Student: What is the target, and where does the binder sit?

Tutor: It is a secretion system C-terminal sorting domain-containing protein, or possibly one domain of it, from Candidatus Coatesbacteria bacterium RBG_13_66_14. The site is a set of strands and an adjoining loop, faced by two helices of an 87-residue minibinder. All structures and binding outcomes here are computed predictions, not assay measurements.

Student: The target sequence is: MNFPGPRGKLALSVYPSPASGSFTVDYTLPVDGRISISLYDLSGRRVATLLDEETAAGRHELTYDASPLLPGVYLVHFDTDAGSLTRRVVVAR

The starting binder is: QHLIYKGKNVLAELDPETLTAFGIDFLEYLQDEKGISLKDAMLFMRVINKAVESNIKPDLDYIKRELSKEDPEKAKKIMKILEEALQ

In silico complex, binder last:
């Protein structure tokens, strides 16, 4: 018999900032569904798609290699059927 | 860290780095608290970036005007939220 555990609220955390090589995207999905995680520059250009797939409810993380990016401020956008969250990350040398 | 902003002309007093940081703070607020899409929140950020790049010190009238050029209906919504946040 499996009891469903408590599900997290929709959440997004990105660290470290500043990042000098890679950063971690720590995200929580409250119910199963399709999600996307994308990276934008401040002009609104999508510079990468980090994830776009069906994802189980719960807490997840991924690591992104930001070393090809120019130094600057970027936005990590987490988009789900339950809502969207955005967090900045500073990419440094 | 939160930046504390008061007064209707406070944005025009900010140096470029602080103004950019405010733009990002407000974008996150629009997304997280007001359910504004990233596409719409980026309208605001583009206006802030344009002001920074042009050495313009944006007051609220400037921001309203520039947003209205992009989308007058969304400009009204964003400006209402901005004005409430700055009081």
């Amino acid at each position: 018999m499996n009891f469903p555990g408590p599900r997290g609220k929709l959440a997004l955390s990105v660290y470290p900032s500043p990042a000098s090589g890679s950063f971690t995207v720590d995200y929580t999905l409250p119910v199963d569904g399709r999600i996307s995680i994308s990276l934008y520059d401040l002009s609104g250009r999508r510079v990468a798609t980090l994830l776009d797939e069906e994802t189980a409810a719960g807490r997840h993380e991924l690591t992104y290699d930001a070393s090809p990016l120019l130094p600057g401020v970027y936005l990590v956008h987490f988009d789900t059927d339950a809502g969207s969250l955005t967090r900045r990350v500073v990419v440094a040398r | 860290q939160h930046l504390i902003y008061k007064g209707k002309n406070v944005l025009a007093e900010l140096d470029p780095e602080t103004l950019t940081a405010f733009g990002i703070d407000f974008l996150e607020y629009l997304q997280d608290e007001k359910g504004i899409s990233l596409k719409d929140a980026m309208l605001f950020m583009r206006v802030i970036n344009k002001a920074v790049e042009s050495n313009i010190k944006p007051d609220l009238d400037y921001i309203k005007r520039e947003l209205s050029k992009e989308d007058p209906e969304k400009a009204k919504k964003i400006m209402k939220i901005l004005e409430e946040a700055l009081q």

Each design makes one change to the parent, meaning the best binder so far. What is the expected outcome of Ile24→Glu?

Tutor: Binding is likely much impaired. Ile24, on the binder's first helix, rests against the target's Leu42, Val73 and Arg88. With glutamate, no reliable bound arrangement emerges, probably because a charge is costly to bury in this largely greasy patch.

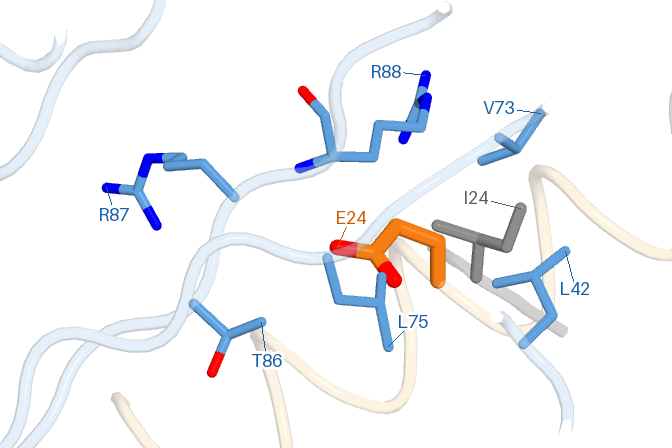
Ile24→Glu near target Leu42, Val73 and Arg88, with the old side chain gray, the new one orange and target residues blue. These views use one predicted model apiece and draw its polar contacts as dashes; the text counts only contacts that most of the models share.

Student: Might Met42→Ile, on the second helix, bind more poorly?

Tutor: No, predicted binding is similar. Methionine lies along the target's loop at Leu42, Ser43 and Gly44, while isoleucine keeps only Gly44. Some first-helix contacts also go, but binder Arg46 gains a hydrogen bond to the backbone of target Ser43, perhaps compensating. The parent keeps methionine.

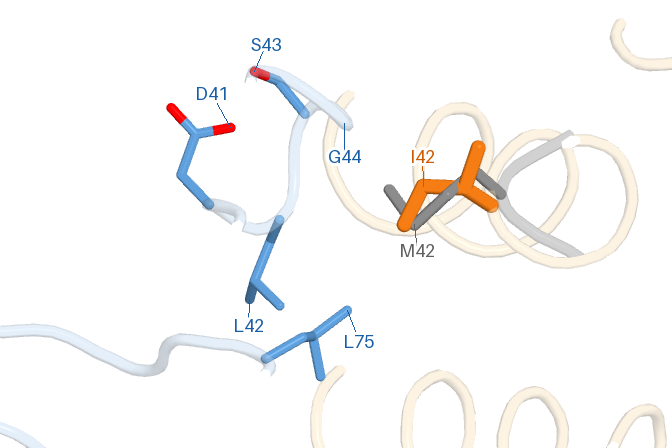
Met42→Ile beside target Leu42, Ser43 and Gly44.

Student: How should Gln31→Glu rank against the parent?

Tutor: Above it in predicted binding. On the first helix, glutamine hydrogen-bonds to target His77 and Thr86. Glutamate instead bonds to Ser84 and to both the side chain and backbone of Thr86, and lies against Ser84 and Leu85. A carboxylate accepts hydrogen bonds well, which may outweigh the packing lost by binder Leu27 and Asp32. Glu31 is carried forward.

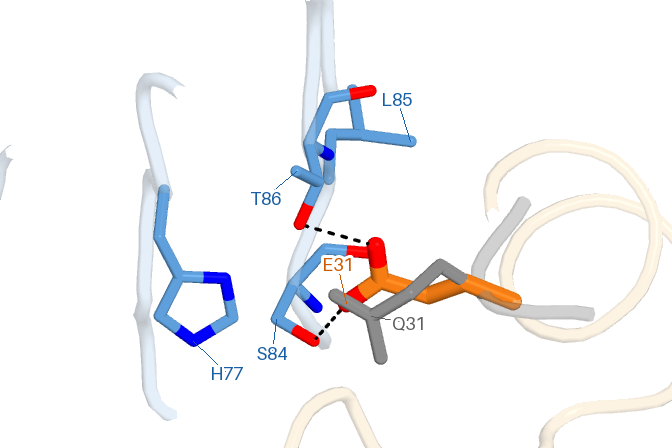
Gln31→Glu among target His77, Ser84, Leu85 and Thr86.

Student: What is the forecast for Glu31→Ala?

Tutor: Likely weaker binding than the new parent. Alanine only grazes target Ser84 and Thr86, and its side chain cannot hydrogen-bond. Binder Asp32 picks up a bond to the Thr86 backbone, and other contacts shift, but apparently nothing replaces the glutamate.

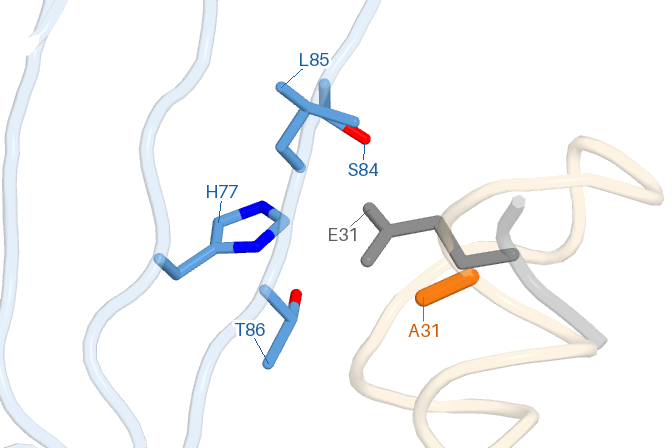
Glu31→Ala facing target Ser84 and Thr86.

Student: Would Met45→Gln be expected to weaken binding?

Tutor: Yes, poorer binding is expected. Met45, on the binder's second helix, presses against target Leu42, which glutamine hardly reaches. Binder Asn49 gains a bond to that leucine's backbone, but a polar amide is probably a poor cover for its side chain.

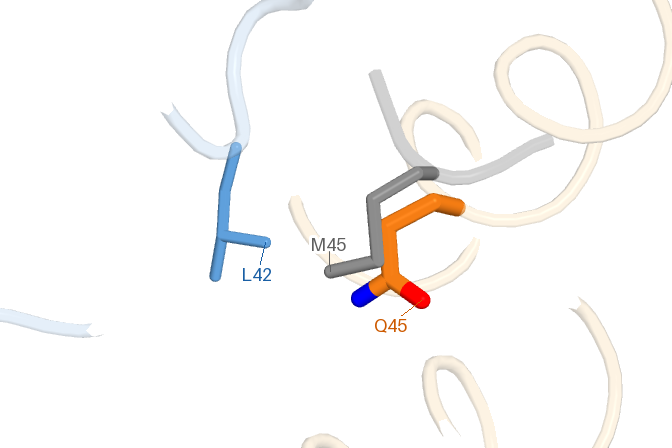
Met45→Gln next to target Leu42.

Student: Where should Glu28→Lys rank?

Tutor: Far below the parent in predicted binding. From the first helix, Glu28 leans on target Arg87, hydrogen-bonds to the backbone of Arg88 and forms a salt bridge with its side chain. Lysine yields no trustworthy placement of the binder, plausibly because it brings positive charge to these arginines.

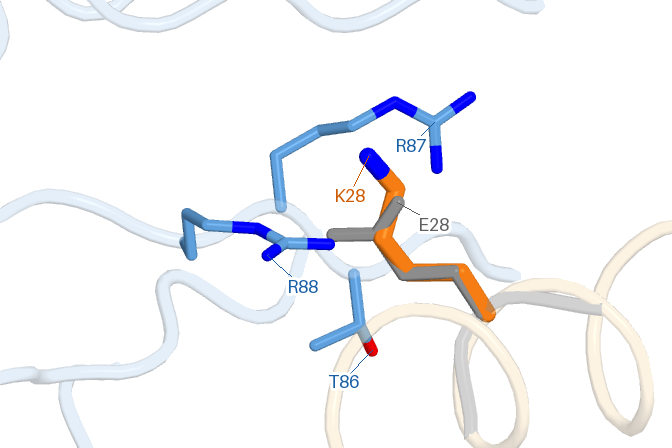
Glu28→Lys near target Arg87 and Arg88, with the variant laid onto the parent's pose.

Student: What outcome is expected for Met45→Ile?

Tutor: Binding is likely impaired. Isoleucine barely meets target Leu42, and binder Met42 loses its contact with that leucine too. Since both glutamine and isoleucine fall short, being hydrophobic seems insufficient here, and methionine's flexible reach may matter.

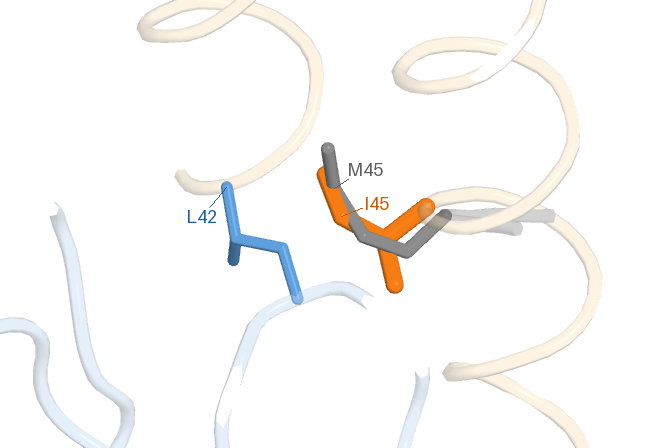
Met45→Ile next to target Leu42.

Student: Might Glu28→Tyr bind more poorly?

Tutor: Yes, much poorer binding is expected. Tyrosine lies against target Arg87 and Arg88 and retains the bond to the Arg88 backbone, but the salt bridge is gone. Binder Glu31 and Met42 also lose some packing. Ring contact apparently cannot stand in for charge pairing.

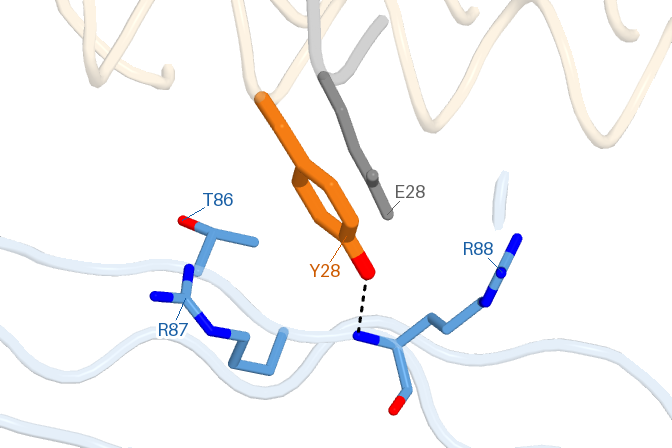
Glu28→Tyr against target Arg87 and Arg88.

Student: How does Glu31→Met compare with the parent?

Tutor: It ranks lower in predicted binding. Methionine touches target Thr86 but makes none of glutamate's hydrogen bonds. Binder Leu27 regains contact with target Leu75, yet the result suggests that this position needs polar bonding as well as length.

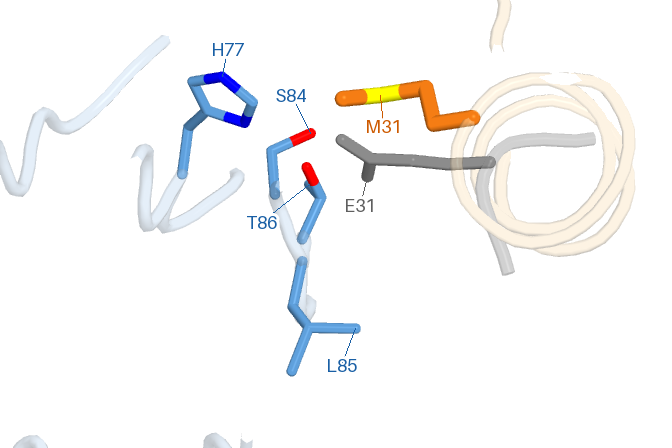
Glu31→Met near target Ser84, Leu85 and Thr86.

Student: What is the prediction for Glu28→Asp?

Tutor: Likely a large loss of binding. Aspartate keeps the charge but is one carbon shorter. It leaves target Arg87 and Arg88 for Leu85 and Thr86, bonding to the Thr86 backbone while binder Glu31 loses its own bond there. Taken with lysine and tyrosine, this suggests position 28 needs both negative charge and reach.

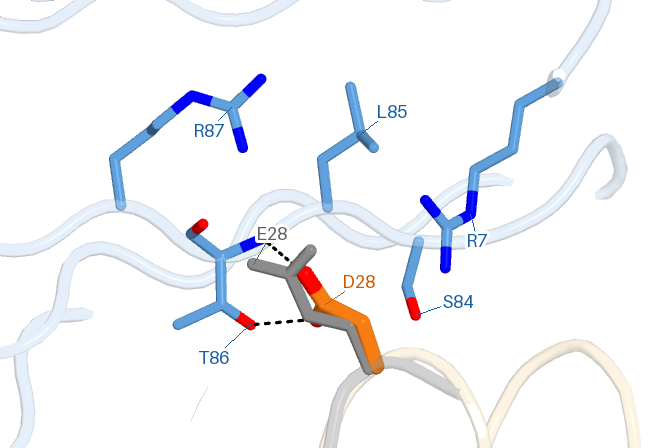
Glu28→Asp near target Leu85, Thr86 and Arg87, with the old binder laid onto the new pose.

Student: Should we expect poorer binding from Asp25→Ser?

Tutor: Yes, it is predicted to be weaker. Asp25, on the first helix, also forms a salt bridge with target Arg88. Serine still hydrogen-bonds to that arginine, but a neutral hydroxyl probably attracts it less than a carboxylate does.

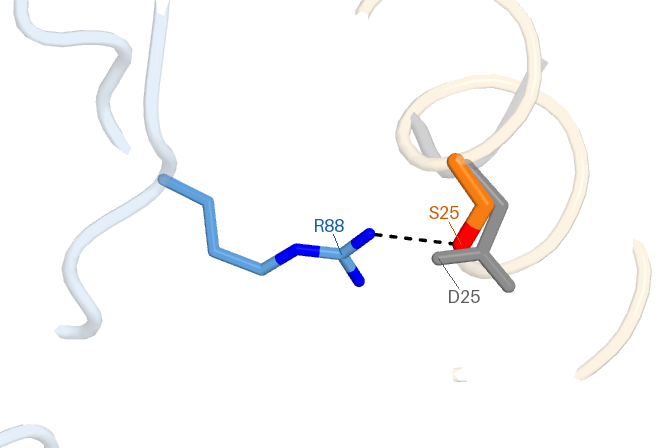
Asp25→Ser facing target Arg88.

Student: How should Asp32→Glu be ranked?

Tutor: Above the parent in predicted binding. Both of these first-helix acids form a salt bridge with target Arg87, but glutamate also rests against Leu85. Its extra carbon seems to add packing while preserving the charge pair. Glu32 joins Glu31 in the parent.

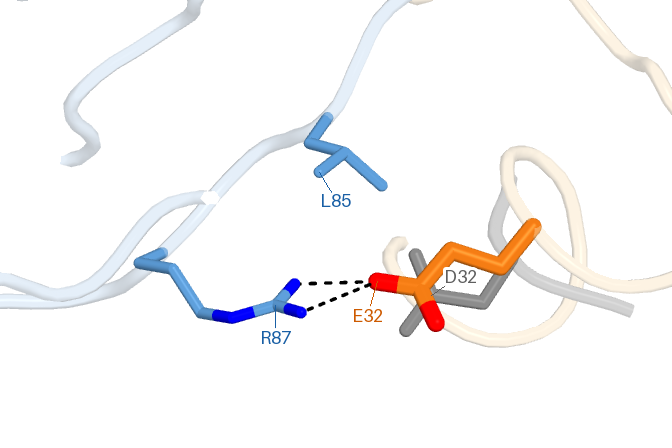
Asp32→Glu beside target Leu85 and Arg87.

Student: What is the expected effect of Leu38→Glu?

Tutor: Binding is likely much impaired. Leu38, on the second helix, sits against target Tyr40 and His77. With glutamate, the binder settles in a different pose, where the new side chain just brushes target Arg45. Losing a nonpolar partner for those rings may be what dislodges it.

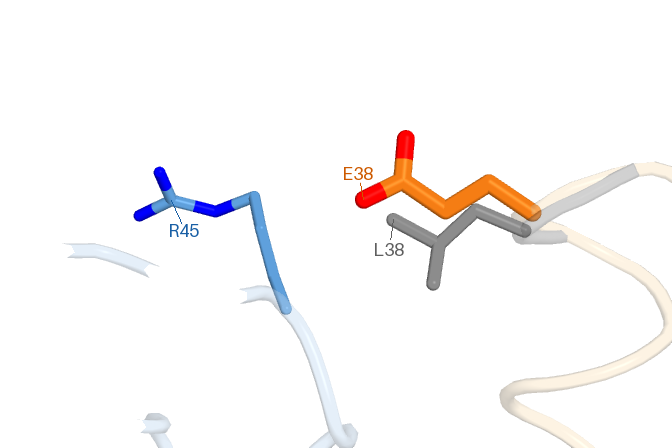
Leu38→Glu near target Arg45, with the old binder laid onto the new pose.

Student: Might Ile24→Leu bind less well?

Tutor: Yes, poorer binding is expected. In the current parent, isoleucine contacts target Leu42, Leu75 and Arg88. Leucine keeps Leu75 and Arg88 but lets go of Leu42. These side chains are equal in size and both nonpolar, so the branch position probably matters.

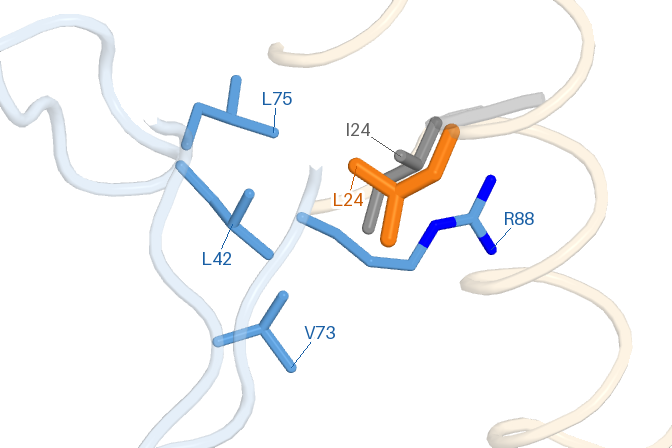
Ile24→Leu among target Leu42, Val73, Leu75 and Arg88.

Student: Where does Thr20→Ala stand against the parent?

Tutor: Far below it in predicted binding. Thr20, on the first helix, only skims target Leu42, and alanine has no consistent contact with the target. So small a difference in contacts does not explain so large a drop.

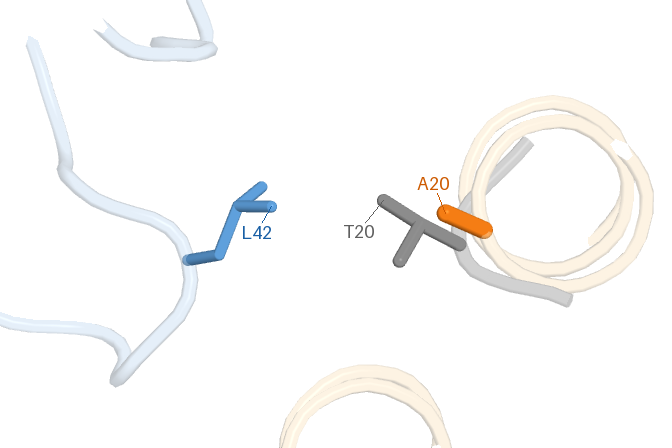
Thr20→Ala near target Leu42.

Student: What is the forecast for Leu38→Phe?

Tutor: Binding is likely improved. Phenylalanine keeps leucine's contacts with target Tyr40 and His77 and extends to Thr86. Unlike glutamate, it stays nonpolar, and its broad ring plausibly covers this surface more fully. The parent now carries Phe38 as well.

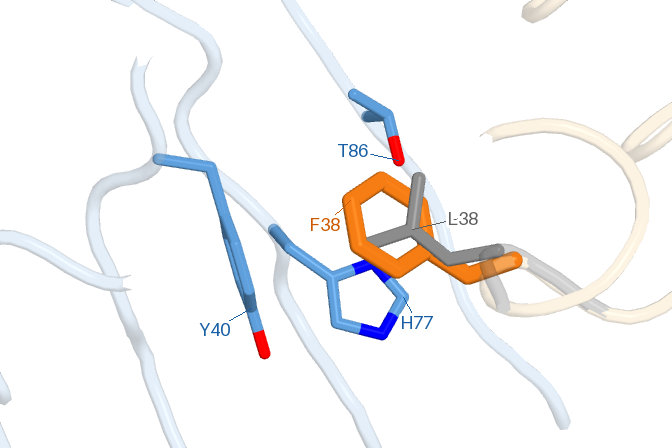
Leu38→Phe against target Tyr40, His77 and Thr86.

Student: Could Asn49→Lys weaken binding?

Tutor: Yes, it is predicted to bind less well. Both side chains touch target Leu42 from the second helix, though with lysine, binder Met42 loses contact with target Gly44. Added positive charge may be unwelcome near an arginine-rich site, but the contacts do not settle the cause.

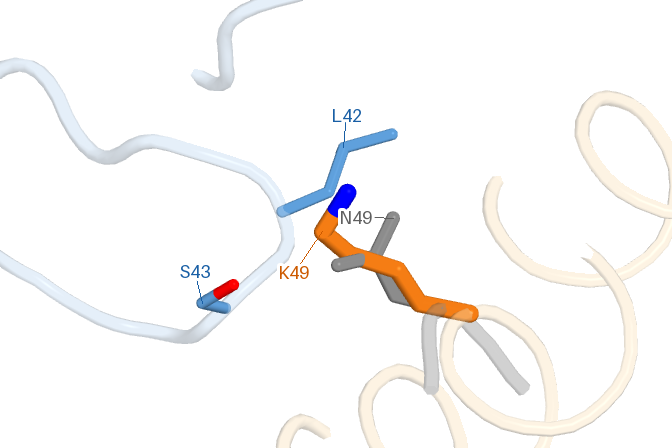
Asn49→Lys beside target Leu42 and Ser43.

Student: How should Glu31→Tyr rank?

Tutor: Far below the parent in predicted binding. Tyrosine touches target His77, Ser84 and Leu85 and hydrogen-bonds to Ser84 and the backbones of Ser84 and Leu85. However, glutamate's bonds to Thr86 vanish, while binder Leu27 comes off Thr86 and Glu32 off Leu85. The bulky ring may disturb the helix's seating, so plentiful contacts need not mean a better design.

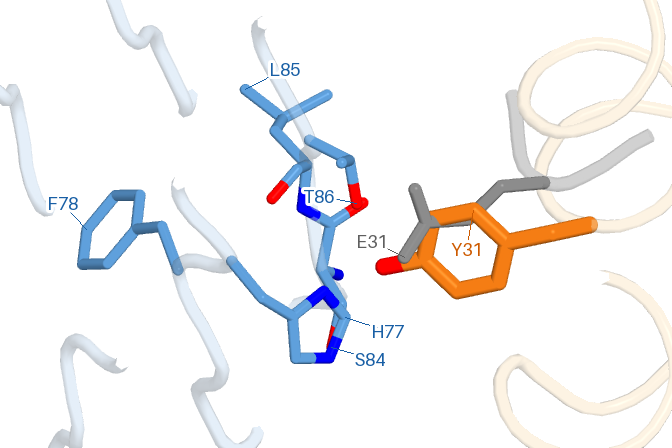
Glu31→Tyr among target His77, Ser84, Leu85 and Thr86.

Student: Which design is best overall?

Tutor: The one with Gln31→Glu + Asp32→Glu + Leu38→Phe. Its predicted binding is far better than the starting design's, and its interface is modelled with confidence.

Its sequence is: QHLIYKGKNVLAELDPETLTAFGIDFLEYLEEEKGISFKDAMLFMRVINKAVESNIKPDLDYIKRELSKEDPEKAKKIMKILEEALQ

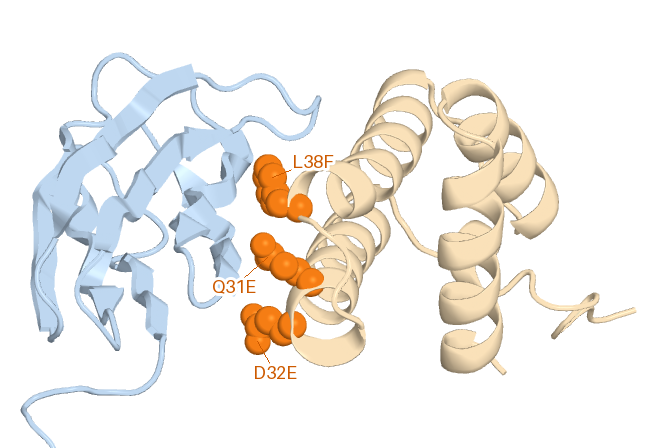
The final complex, with the target pale blue, the binder pale orange and the side chains of Gln31→Glu + Asp32→Glu + Leu38→Phe as orange spheres.

Student: What does this target want from a binder?

Tutor: The predictions favor acids of the right length along the first helix. Asp25 and Glu28 pair with target Arg88, and Glu32 pairs with Arg87 while touching Leu85. Glu31 hydrogen-bonds to target Ser84 and Thr86, and outranks glutamine, alanine, methionine and tyrosine there.

Beside these, they favor well-fitted nonpolar side chains: Ile24 against target Leu42 and Leu75, Met45 against Leu42, and aromatic Phe38 over Tyr40, His77 and Thr86. Binder position 42 accepts methionine or isoleucine. Thr20 and Asn49 are worth keeping, though the reasons are unclear.

They disfavor burying an acid at binder position 24 or 38, putting lysine at 28 or 49, and neutralizing the acids at 25, 28 or 31. Even conservative swaps call for care, since aspartate at 28, leucine at 24 and isoleucine at 45 keep the chemical character but lower predicted binding.